Scientist: The target is the SCA7 domain of human Ataxin-7-like protein 1: RRLSEREFDPNKHCGVLDPETKKPCTRSLTCKTHSLSHRRAVPGRKKQFDLLLAEHKAKSREKEVKDK

The starting minibinder is: SSMFEEIFEDILDAAEDAGVIISPEELRKVLREVLRRYRGGKVTVSVGEAVATIRPIPQPKDIEYKLTISKGGRTVNLILEREDVRILRRVLLS

A model of the two together, with the target as the first chain:
Amino acid sequence: RRLSEREFDPNKHCGVLDPETKKPCTRSLTCKTHSLSHRRAVPGRKKQFDLLLAEHKAKSREKEVKDK
Amino acid sequence: SSMFEEIFEDILDAAEDAGVIISPEELRKVLREVLRRYRGGKVTVSVGEAVATIRPIPQPKDIEYKLTISKGGRTVNLILEREDVRILRRVLLS
Repeated sequence: RRLSEREFDPNKHCGVLDPETKKPCTRSLTCKTHSLSHRRAVPGRKKQFDLLLAEHKAKSREKEVKDK
Repeated sequence: SSMFEEIFEDILDAAEDAGVIISPEELRKVLREVLRRYRGGKVTVSVGEAVATIRPIPQPKDIEYKLTISKGGRTVNLILEREDVRILRRVLLS
């Protein structure tokens, strides 16, 4: 709920910097307020952004199937 | 579906952060109408006091969409992936 109180994790979060506050976006990797190109450019990720994103989406898909 | 709900809640949260006062019911109606009328290019719709615009964003390898929702003098700008739009269409236009 409070994005500004969340500790930034470059492997779980969007990471695009707010130009006014200079703080990284702590929405998830599937952030709907920043483009793919901006999210791909964020430094500090342990893997390429597209790989982290694919893993995130696969976990959501797996959870959905199991819950049925 | 849980994928739809994740996308929908993300849009609601973004609208709240931007100061756009929109209920889940209002957002559902706005999204349904803008997606129903989308034929490629840029589409603008009005539903109640809300105005929404969707257009494709040029990308080298992928298709993204800019969705803009304005209400009460406030605006939220959203970037949706092709998969997001497909899931929203499937649920809202079914």

Colleague: Every structure and effect here comes from prediction, not measurement.

Scientist: One mutant puts tyrosine in place of the binder's Ser2, and glutamine in place of Ile79, Leu80 and Glu81. On the target, Ser2 grazes Glu64, Ile79 pairs backbones with Lys32 and meets His34 and Ser35, Leu80 touches Lys32, and Glu81 contacts Leu36, Arg39 and Lys57. Where does it stand against our reference, the starting design?

Colleague: Far behind in predicted binding, with no reliable placement on the target. Losing two hydrophobic side chains and a charge may undermine that binding strand.

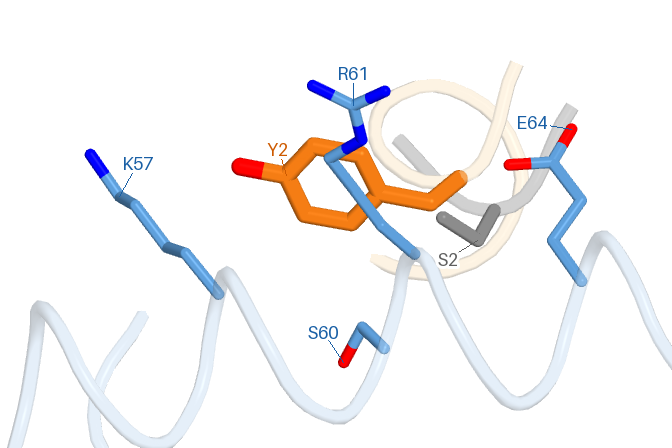
Tyrosine in place of Ser2 near target Lys57, Ser60, Arg61 and Glu64, with the old side chain gray, the new orange and target residues blue. Dashes in these pictures mark polar contacts in a single prediction; only those that persist from model to model count as bonds in the text.

Scientist: Take isoleucine in place of Thr68, tyrosine in place of Ile79 and aspartate in place of Glu81. Of these, only Thr68 lacks steady target contact. Would this mutant outcompete the reference?

Colleague: Yes, by a wide predicted margin, so it becomes the reference. Tyr79 keeps the earlier contacts and adds target Thr33, while Asp81 retains only the salt bridge to target Lys57. The ring may cover more surface, though its contribution isn't isolated.

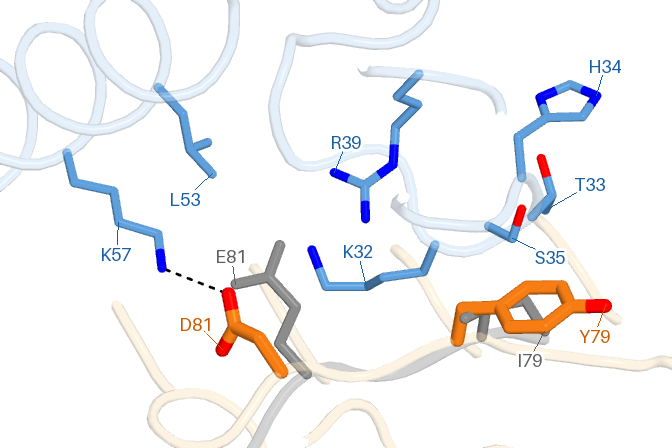
Tyrosine in place of Ile79 and aspartate in place of Glu81, with target Lys32 to Ser35, Arg39 and Lys57.

Scientist: Next is arginine in place of noncontacting Gly41, with aspartate in place of Glu83, which forms salt bridges with target Lys57 and Arg61. Which binds more strongly, mutant or reference?

Colleague: The mutant is predicted stronger and takes over. Asp83 gives up Arg61 but nestles against Lys57, keeping that bridge. The shorter acid may fit better there.

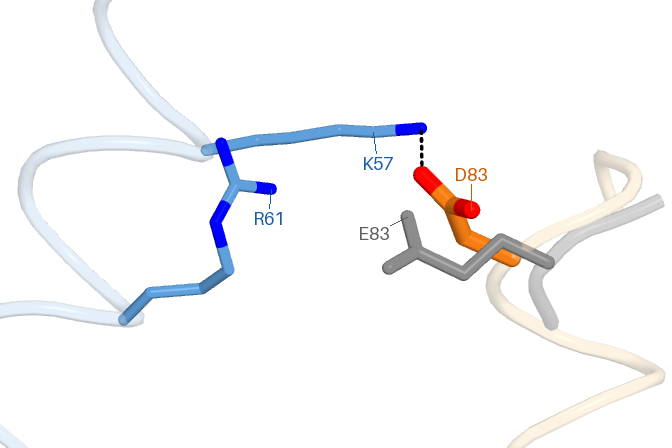
Aspartate in place of Glu83, with target Lys57 and Arg61.

Scientist: Is binding diminished with lysine in place of Ser46, off the interface, and leucine in place of Gln59, which rests against target Leu36?

Colleague: No, predicted binding is about the same, and the reference stays. Leu59 also rests against Leu36, apparently an even trade.

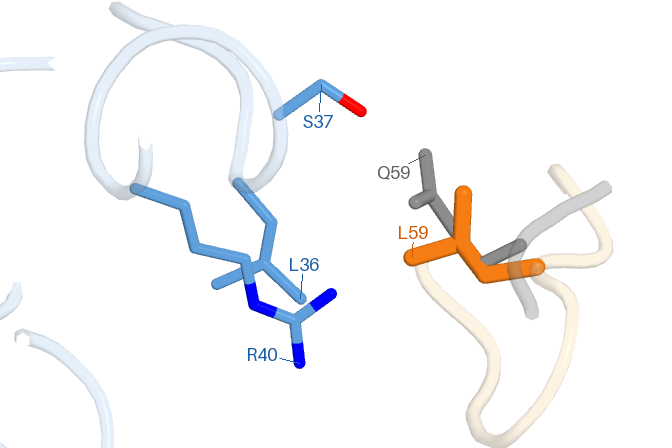
Leucine in place of Gln59, with target Leu36, Ser37 and Arg40.

Scientist: Consider phenylalanine in place of Tyr79, and glutamate in place of Arg82, Asp83 and Asp84. Tyr79 lines target residues 32 to 35, Arg82 has no steady partner, Asp83 holds target Lys57, and Asp84 brushes target Lys32. Could this cost some grip?

Colleague: No, the modelled grip holds, and the reference stands. Phe79 keeps the ring's contacts, suggesting the hydroxyl is dispensable here. Glu83 and Glu84 add bridges to target Arg61 and Lys32 without net benefit.

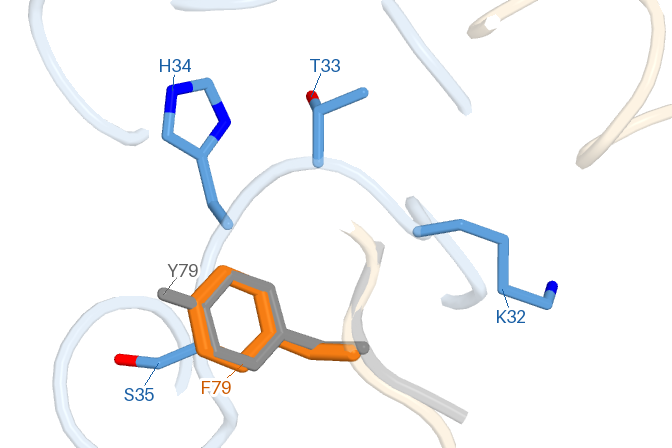
Phenylalanine in place of Tyr79, with target Lys32 to Ser35.

Scientist: Asp10 bridges to target Lys32. Where does glutamate in place of Asp10 stand, alongside lysine in place of Ser46 and leucine in place of Gln59 again?

Colleague: Level with the reference in the predictions, so nothing is kept. Glu10 adds hydrogen bonds to target Ser28 and Thr30, but binder Ile7 leaves Lys32, possibly offsetting them.

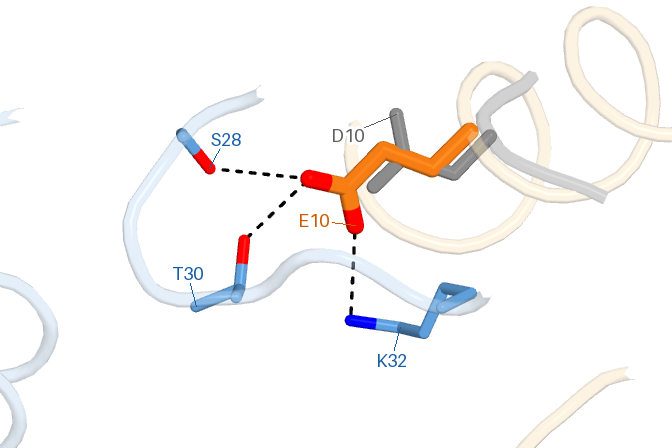
Glutamate in place of Asp10, with target Ser28, Thr30 and Lys32.

Scientist: Now take threonine in place of Gln59, beside target Leu36, glutamate in place of Asp62, currently unengaged, and phenylalanine in place of Tyr79. Would that outcompete the reference?

Colleague: Plausibly not; they are modelled as evenly matched, and the reference remains. Glu62 meets target Leu36 and bridges to Arg40, while Phe79 preserves the ring's contacts. However, Thr59 only skims Leu36 and binder Lys61 nears the like-charged Arg40, perhaps cancelling any gain.

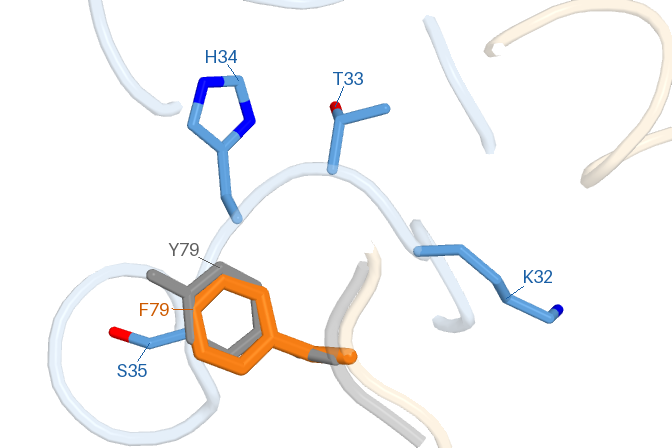
Phenylalanine in place of Tyr79, beside target Lys32, Thr33, His34 and Ser35.

Scientist: Rank leucine in place of Phe8, arginine in place of Glu25, and glutamate in place of both Asp10 and Asp62. Only Asp10 has a steady partner, target Lys32. Which design binds more strongly?

Colleague: The mutant, by prediction, and it becomes the reference. Glu10 again reaches target Ser28 and Thr30, and binder Asp84 regains its Lys32 bridge. Glu62 makes only glancing contact, and Leu8 and Arg25 none that lasts. Glu10's reach may help, though it brought no gain in its earlier combination.

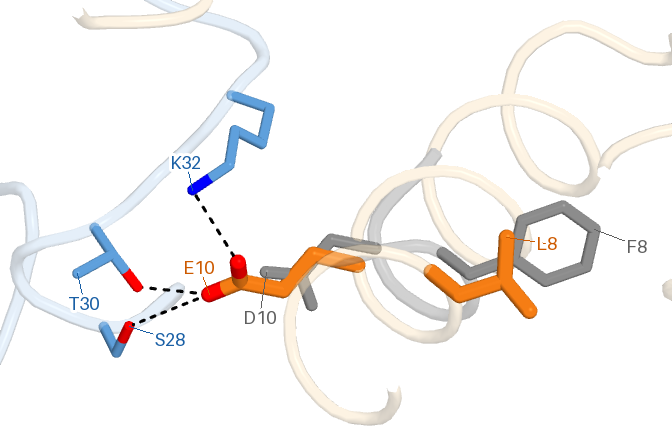
Glutamate in place of Asp10 and leucine in place of Phe8, with target Ser28, Thr30 and Lys32.

Scientist: Is binding diminished with aspartate in place of Glu10, phenylalanine in place of Tyr79 and glutamate in place of Asp84? All three currently touch target Lys32.

Colleague: Yes, predicted binding falls. Each still meets Lys32, but Asp10 loses target Ser28. The other two substitutions were tolerated before, so the shortened acid is the likelier cause.

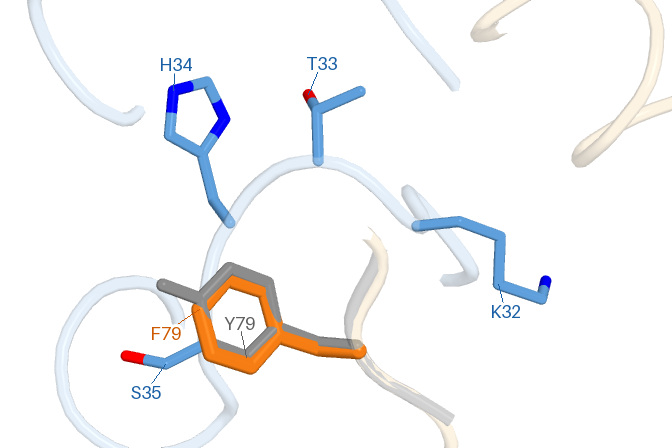
Phenylalanine in place of Tyr79, along target Lys32 to Ser35.

Scientist: Could aspartate in place of Glu10, lysine in place of noncontacting Pro58 and histidine in place of Tyr79, whose ring covers target Thr33, cost some grip?

Colleague: Yes, the modelled grip loosens. His79 misses Thr33, Asp10 misses target Ser28, and binder Asp84 loses its salt bridge. Both smaller side chains may fall short of their partners.

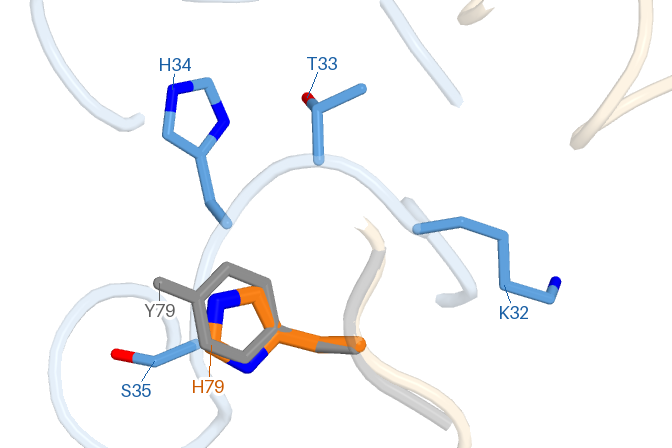
Histidine in place of Tyr79, with target Lys32 to Ser35.

Scientist: Another mutant has arginine in place of Ser2, threonine in place of Tyr79 and tyrosine in place of Asp84. Ser2 grazes target Glu64, and the others hold target Lys32. Where does it stand?

Colleague: Far behind the reference in predicted binding, with no trustworthy arrangement of the complex. Removing both the ring at 79 and a neighboring acid plausibly disrupts the site around Lys32.

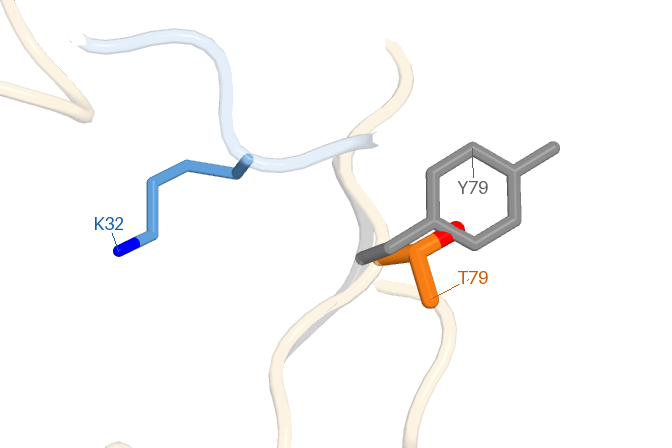
Threonine in place of Tyr79, with target Lys32.

Scientist: What about aspartate in place of Glu10 and isoleucine in place of Tyr79, both at target Lys32, plus arginine in place of noncontacting Lys29? Would it outcompete the reference?

Colleague: No, it is expected to lose. Ile79 keeps the backbone pairing but not target Thr33, and Asp10 again lacks target Ser28. Either loss could matter.

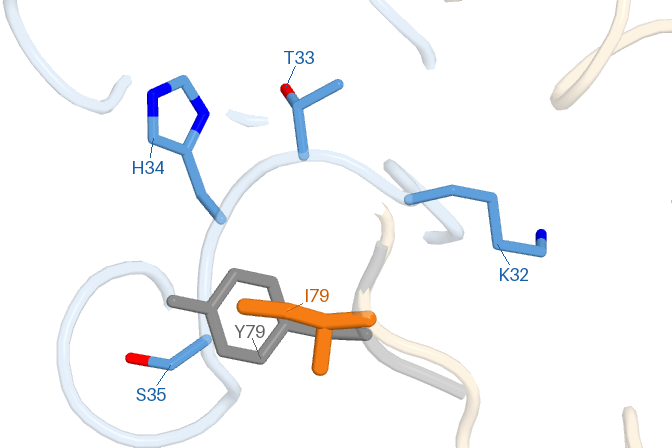
Isoleucine in place of Tyr79, with target Lys32 to Ser35.

Scientist: Rank glutamate in place of Ala14, aspartate in place of Glu49 and isoleucine in place of Asp81. Ala14 skims target Arg27 and Thr33, Glu49 is unengaged, and Asp81 bridges to target Lys57. Which design binds more strongly?

Colleague: The reference, as predicted. Glu14 gains a bridge to Arg27 and a hydrogen bond to Thr33, but Ile81 cannot pair with Lys57's charge. That loss may outweigh the gains.

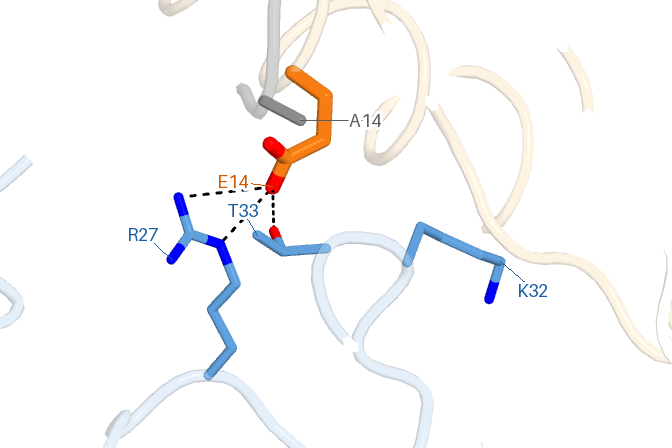
Glutamate in place of Ala14, with target Arg27, Lys32 and Thr33.

Scientist: Is binding diminished with histidine in place of Ile21, arginine in place of Lys29 and leucine in place of Gln59? None currently has a steady target contact.

Colleague: No, predicted binding is slightly enhanced, and these substitutions are kept. Leu59 brushes target Leu36, Ser37 and Arg40, while binder Glu64 gains contact with target Ser35 and a bridge to Arg39. Earlier Leu59 mutants were level, so the cause is unclear.

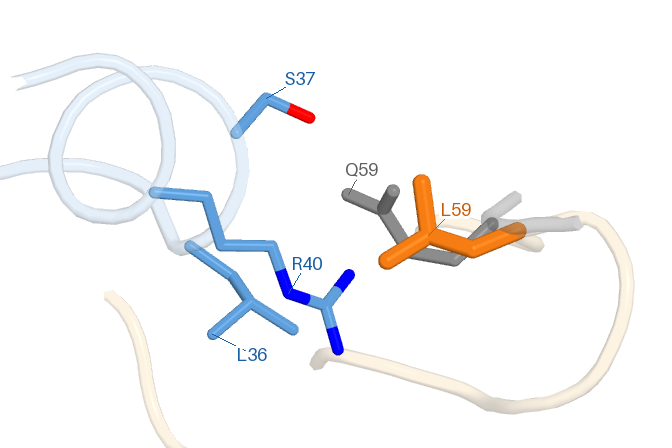
Leucine in place of Gln59, near target Leu36, Ser37 and Arg40.

Scientist: Which design is best overall?

Colleague: That last mutant, predicted to bind far better than the start: SSMFEEILEEILDAAEDAGVHISPRELRRVLREVLRRYRGRKVTVSVGEAVATIRPIPLPKEIEYKLIISKGGRTVNLYLDRDDVRILRRVLLS

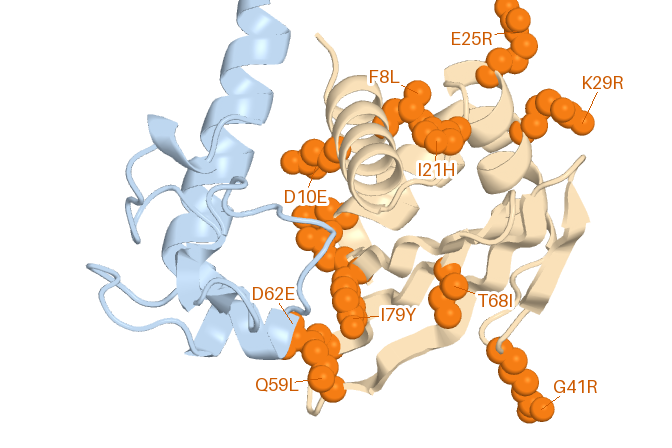
The final complex, with the target pale blue, the binder pale orange and side chains changed from the start as orange spheres.

Scientist: What does this target want from a binder?

Colleague: The predictions favor a strand that pairs backbones with target Lys32, with hydrophobic Leu78 and Leu80 against that lysine. Binder position 79 suits tyrosine, or probably phenylalanine, covering target Thr33 to Ser35.

Around that strand, they favor binder acids facing the target's basic residues: Glu10 and Asp84 at Lys32, Asp17 at Arg27, Glu64 at Arg39, Glu62 at Arg40, and Asp81 and Asp83 at Lys57.

They disfavor shortening Glu10, putting smaller side chains at 79, or removing the acids at 81 and 84, though each of those substitutions came with others. Extra salt bridges alone do not guarantee a predicted gain.